Shaping a minibinder against a Paenibacillus thioredoxin

A phenylalanine on a target loop, surrounded by phenylalanines from the binder, marks this site on the thiol reductase thioredoxin of Paenibacillus. The 92-residue minibinder also reaches a neighbouring helix and strand of the target. Every structure here is computed, and every effect on binding is estimated from those models rather than measured.

Target sequence: MKSLNSVEQVREEIQSKRLQLLLLKMHNCSVCEAVQPQTARLLEDYPQIAGAYIYVEDAPELASEYLIFTSPVLILFYEGKEVYRAARFIRFAELEQQLEGYASLLES

Starting design, the first lead: GFDYDYEKLSDEEAIRIFKGELENSPKAQEAFKRTFFRFWKKNFGGKFKSDKSIEKLLLKGFKKALKVLKEAPPQGAAETIRTFYREYRAQQ

Here is the predicted structure of the unmutated complex.
């Protein structure tokens, strides 16, 4: 997954990709460290979907912009707009259903 | 503050009820701002020069919350509300 370290990089990434999965994580977060490799592994099956992560501490403005009250948070953006979000304890079966559905839209 | 167990509400109920609380209840508005302030100070306090810097982002977050409740897809809005509620409860 691509590492981002500023609000500007996050905004540019979301706007430049048709499908973007963003992982918002925090330091000293064991759940985040378990979720990230599982997310990266899942994205290997969906090369159409860009993957990136950011430590919210590096860009705290994201917490107000995306209303972050926990970590991790995964947000799927389609053509620059949030279409799905999952927080804290990620249901990867549900996440994969969303990724597959939106990846199929790019092919139609 | 927040009178309902948002974890037990449907997405549509959570959005409708939370929007009503945030628009019409000074107690709910204050609880939202206090919860957000405490979460940010705990997690990002070292990144701000003062509590005033946190308060500026809190105002932006409050305005964003009202916009999300008006405009966002129901799934994302409801998930956001539930994560807020969990943090609110944890601070009690």
């Amino acid at each position: 997954m691509k590492s981002l370290n500023s609000v500007e990089q996050v905004r540019e990434e979301i706007q430049s990709k048709r499908l973007q999965l963003l992982l918002l994580k925090m330091h000293n977060c064991s759940v985040c460290e378990a979720v990230q490799p599982q997310t990266a592994r899942l994205l290997e099956d969906y090369p159409q979907i860009a993957g990136a992560y950011i430590y919210v501490e590096d860009a705290p403005e994201l917490a107000s912009e995306y209303l972050i009250f926990t970590s991790p948070v995964l947000i799927l953006f389609y053509e620059g707009k949030e279409v799905y979000r999952a927080a804290r304890f990620i249901r990867f079966a549900e996440l994969e259903q969303q990724l597959e559905g939106y990846a199929s839209l790019l092919e139609s | 503050g927040f009178d309902y167990d948002y974890e037990k509400l449907s997405d549509e109920e959570a959005i409708r009820i939370f929007k009503g609380e945030l628009e019409n209840s000074p107690k709910a508005q204050e609880a939202f701002k206090r919860t957000f302030f405490r979460f940010w100070k705990k997690n990002f306090g070292g990144k701000f020069k003062s509590d005033k810097s946190i308060e500026k982002l809190l105002l932006k977050g409050f305005k964003k919350a009202l916009k999300v409740l008006k405009e966002a897809p129901p799934q994302g809005a409801a998930e956001t509300i539930r994560t807020f509620y969990r943090e609110y409860r944890a601070q009690q």

Design 1. Phe39Ile replaces a ring in binder helix 2 that rests against target Met26, Phe69 and Thr70. The mutation is predicted to weaken binding. Isoleucine keeps only Phe69, probably because it is too short to span this patch, and new contacts elsewhere do not compensate.

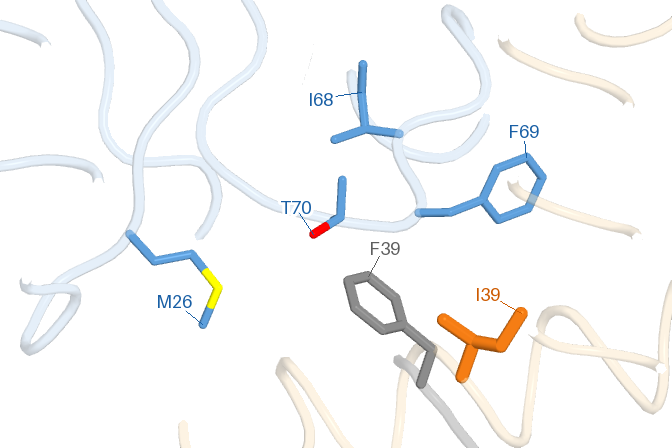
Phe39Ile, with the old side chain in gray, the new one in orange, and target Met26, Ile68, Phe69 and Thr70 in blue. Dashes in these pictures mark polar contacts in a single prediction; the text goes by what most predictions agree on, which may be fewer bonds.

Design 2. Gly76Lys puts a long, charged side chain in binder helix 4, where glycine only grazes target Glu82 and Arg85. This is expected to hurt badly. The model finds no reliable placement for the binder, so contacts cannot explain the result, though a positive charge near Arg85 may be unfavourable.

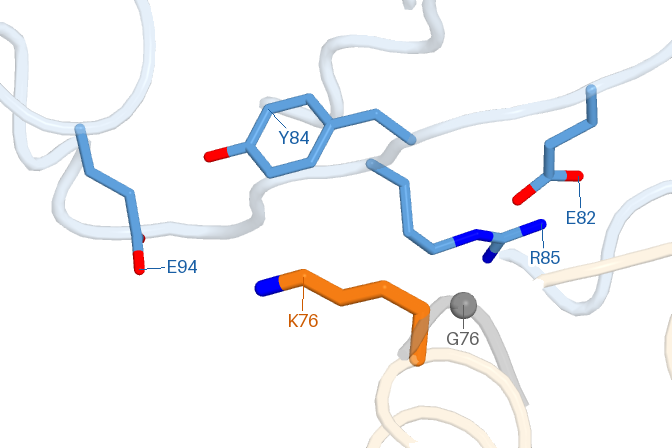
Gly76Lys with target Glu82, Tyr84, Arg85 and Glu94.

Design 3. Binder Glu79 lies against target Arg85 and Ala87 and hydrogen-bonds to the Ala87 backbone. Shortening it with Glu79Asp is predicted to weaken binding. Aspartate has the same charge but holds no lasting target contact, which suggests that reach matters here.

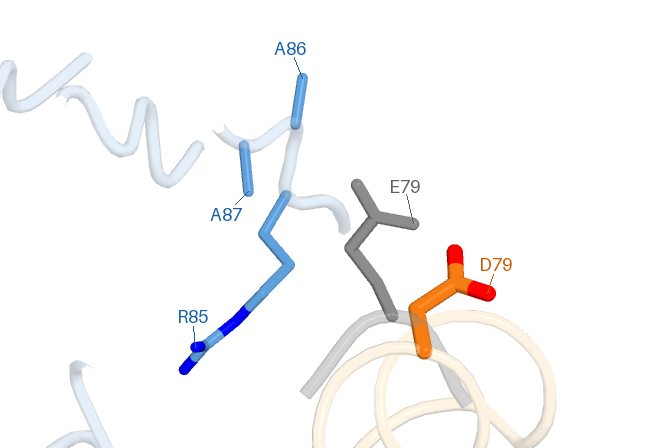
Glu79Asp beside target Arg85, Ala86 and Ala87.

Design 4. Gly76Trp places a large ring at the glycine bordering target Glu82 and Arg85. Predicted binding weakens, and the starting design remains the current lead. Tryptophan meets target Tyr84 and Arg85, but the binder shifts, trading contacts across the interface and losing the one between its Gln75 and Tyr84. The ring seems too bulky for the original fit.

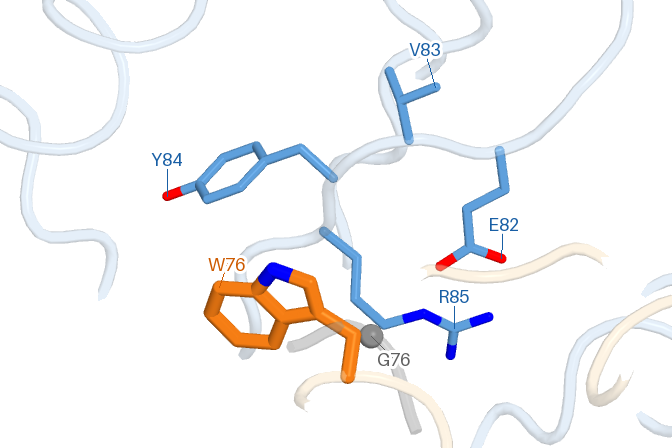
Gly76Trp with target Glu82, Val83, Tyr84 and Arg85.

Design 5. Gly76Val gives the same glycine, near target Glu82 and Arg85, a small branched side chain. It is predicted to strengthen binding greatly, and this design becomes the current lead. Valine nestles against target Glu82, Val83 and Tyr84. It probably fills a gap beside the strand without lysine's charge or tryptophan's bulk.

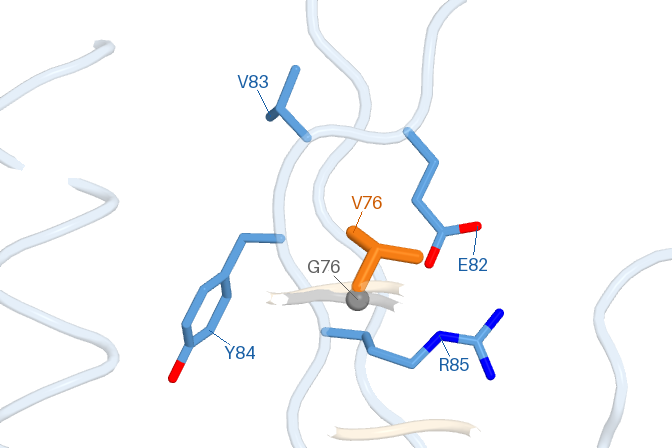
Gly76Val with target Glu82, Val83, Tyr84 and Arg85.

Design 6. Thr83Glu adds a charge in binder helix 4, where threonine touches target Thr70. Expected binding hardly changes, so threonine stays. Glutamate forms a salt bridge with target Arg85 and contacts Ala87, while binder Glu79 loses its hydrogen bond and binder Phe36 leaves target Ser64. These gains and losses may cancel.

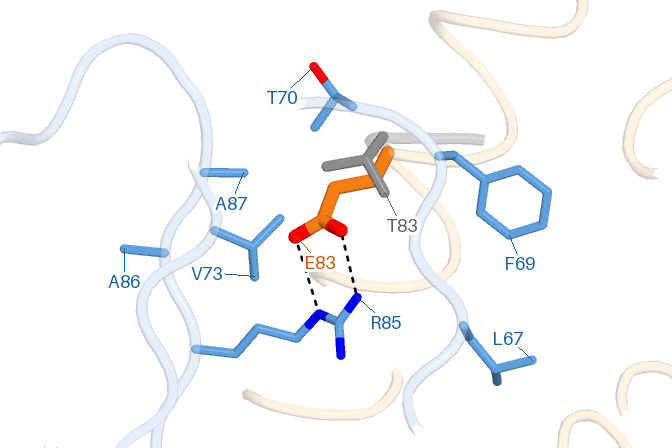
Thr83Glu among target residues including Thr70, Arg85 and Ala87.

Design 7. Phe39Gly removes the binder ring that, in the current lead, covers target Met26, Ile68, Phe69 and Thr70. The mutation is expected to hurt and is dropped. Glycine makes no stable contact and, amid other rearrangements, binder Phe32 loses target Phe69. As with isoleucine, reduced coverage of the loop is the likely cost.

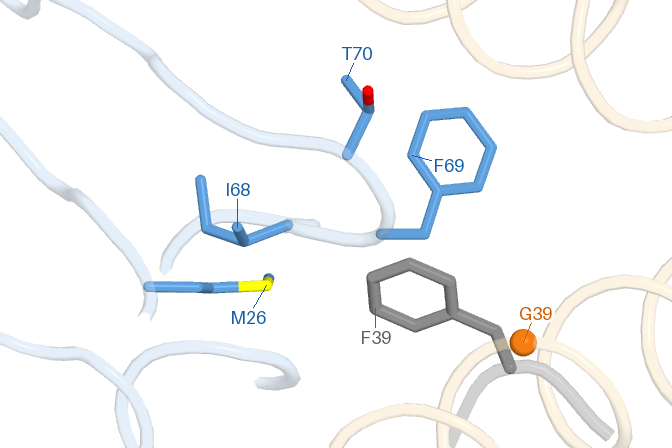
Phe39Gly with target Met26, Ile68, Phe69 and Thr70.

Design 8. Phe48Trp enlarges a binder loop residue that sits on target Pro60. The prediction is essentially unchanged, and phenylalanine is retained. Tryptophan touches the same proline, so its extra surface apparently finds nothing more to cover.

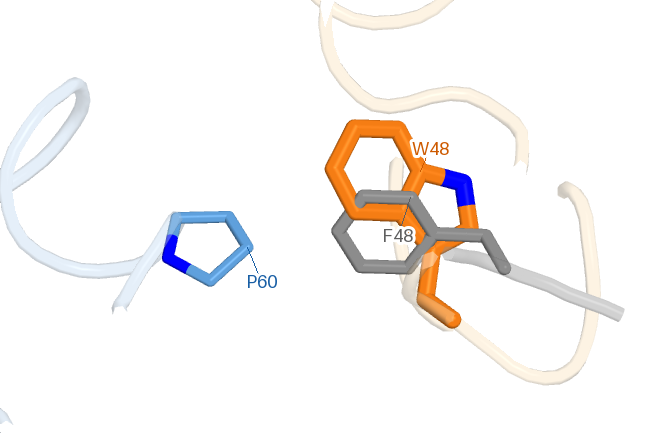
Phe48Trp beside target Pro60.

Design 9. Ala65Met and Glu87Leu come together: Ala65 in binder helix 3 contacts target Leu67, and Glu87 in binder helix 4 brushes target Phe69. The pair is predicted to strengthen binding, and both join the current lead. Methionine reaches Leu67 and Phe69, leucine settles on Phe69, and binder Lys64 gains a hydrogen bond to the backbone of target Glu65. Better burial of the hydrophobic loop is a plausible reason, though neither mutation can be credited alone.

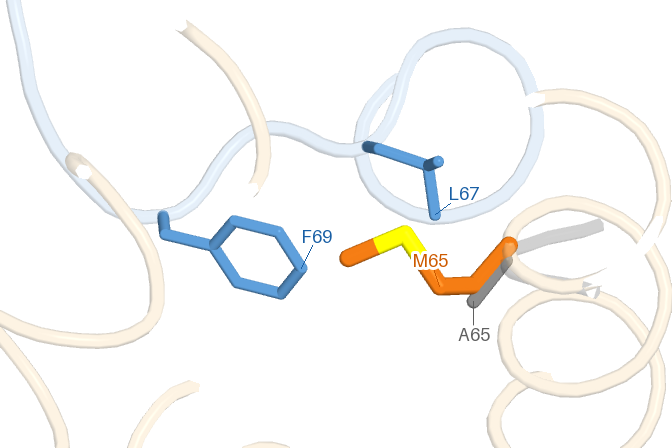
Ala65Met with target Leu67 and Phe69.

Design 10. Ser53Asp alters a residue in binder helix 3 with no regular target contact. It is expected neither to help nor to hurt, and is not kept. Aspartate also stays clear of the target. The hydrogen bond from binder Lys64 to target Glu65 disappears, suggesting that it contributes little.

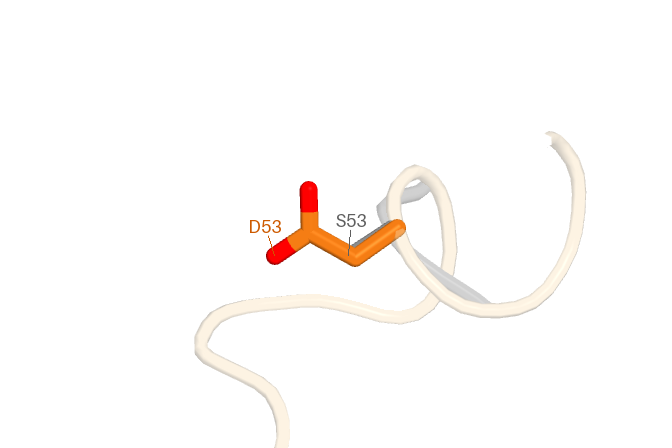
Ser53Asp, with no target residue near enough to draw.

Design 11. Trp40Leu trims a large side chain in binder helix 2 that presses on target Pro60, Ala63 and Ser64. This is expected to help, and the design becomes the current lead. Leucine only skims Ala63, while binder Leu57 gains contact with Ser64. The contacts offer no clear explanation, but less bulk may let the helices sit together more comfortably.

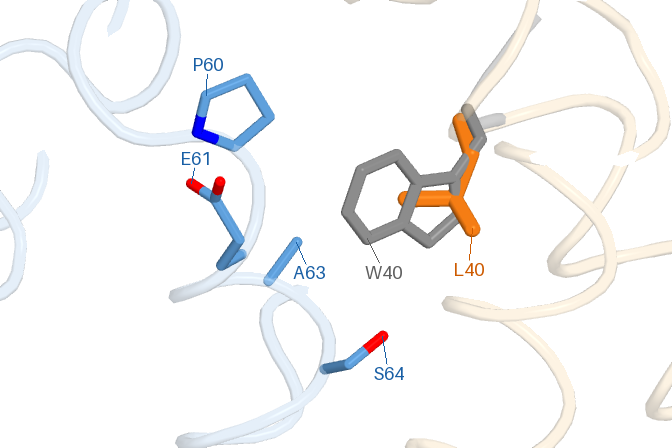
Trp40Leu with target Pro60, Glu61, Ala63 and Ser64.

Design 12. Pro73Leu changes a binder loop residue in faint contact with target Glu82 and Val83. Predicted binding holds level, so proline remains. Leucine leans on Val83, and binder Thr83 picks up target Phe69 and Ala87. Added contacts alone evidently do not guarantee a better prediction.

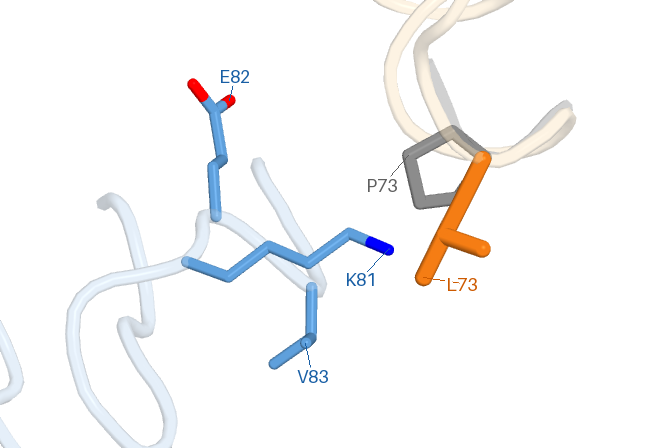
Pro73Leu near target Lys81, Glu82 and Val83.

Design 13. Leu87Gln swaps the binder leucine on target Phe69 for a polar residue. Little change in binding is expected, and leucine is carried forward. Glutamine hydrogen-bonds to the Phe69 backbone. That bond may replace the lost packing, or the position may matter little.

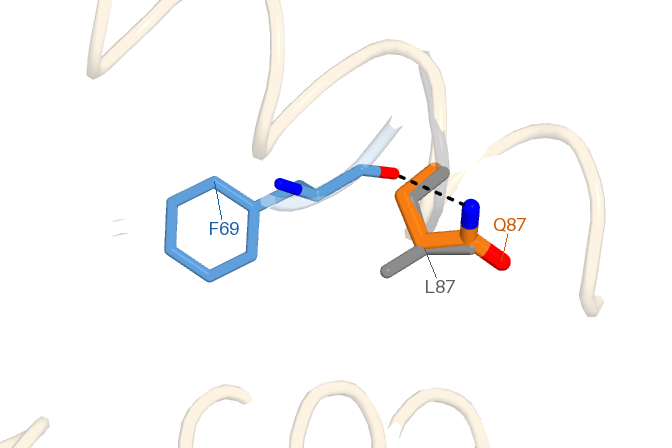
Leu87Gln beside target Phe69.

Design 14. Glu79Ile replaces the binder glutamate that now touches target Arg85 and Ala86 and bonds to the Ala87 backbone. Binding is predicted to stay about the same, and the current lead stands. Isoleucine loses the bond but keeps Arg85, while binder Val76 loses target Val83. Compared with aspartate in an earlier background, this suggests that reaching Arg85 matters more than charge.

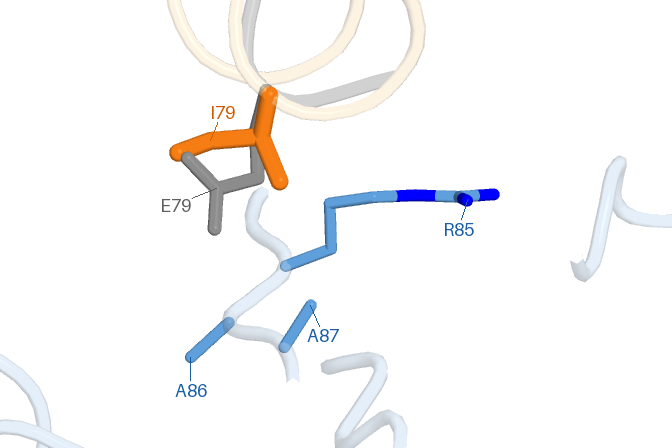
Glu79Ile with target Arg85, Ala86 and Ala87.

Design 15. Binder Gln75 rests on target Tyr84 and hydrogen-bonds to the Arg85 backbone. Gln75Leu has no clear predicted effect and is set aside. Leucine only grazes target Tyr84 and Gln98, while binder Thr83 gains target Ala87. The glutamine's bond therefore looks dispensable.

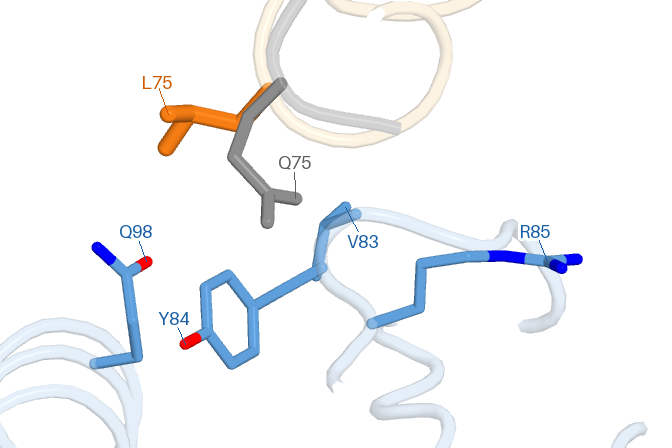
Gln75Leu with target Val83, Tyr84, Arg85 and Gln98.

Design 16. Phe84Tyr adds a hydroxyl to a ring in binder helix 4 that contacts target Phe69. Expected binding is much as before, so the current lead is unchanged. Tyrosine keeps the same contact, and its hydroxyl seems to add nothing.

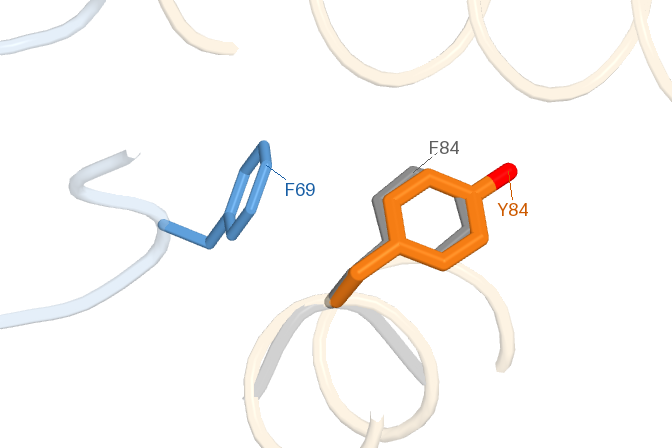
Phe84Tyr beside target Phe69.

The best overall is design 11, which carries Trp40Leu, Ala65Met, Gly76Val and Glu87Leu. It is predicted to bind far better than the start, with a confidently modelled interface.

Final sequence: GFDYDYEKLSDEEAIRIFKGELENSPKAQEAFKRTFFRFLKKNFGGKFKSDKSIEKLLLKGFKKMLKVLKEAPPQVAAETIRTFYRLYRAQQ

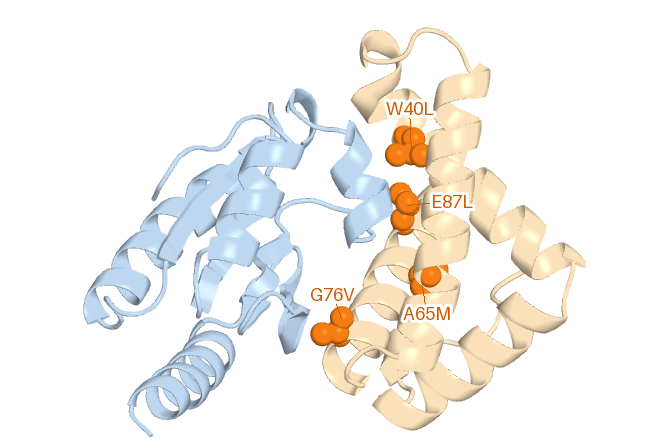
The final complex, with the target pale blue, the binder pale orange, and side chains that differ from the start as orange spheres.

The predictions favour a hydrophobic enclosure around target Leu67 and Phe69, built from binder Phe32, Phe36, Phe39, Met65, Val68, Phe84 and Leu87. Binder position 39 does best with its aromatic ring, while 84 accepts tyrosine and 87 glutamine. Along the target helix, binder Phe44, Phe48 and Leu57 supply packing, and leucine is preferred to tryptophan at binder position 40.

Against the target strand, the models favour a compact hydrophobic residue such as valine at binder position 76, and a side chain at 79 that reaches target Arg85, as glutamate and isoleucine do. Individual hydrogen bonds and salt bridges appear to matter less than fit. The binder changes they disfavour are shrinking Phe39, aspartate at 79, and lysine or tryptophan at 76.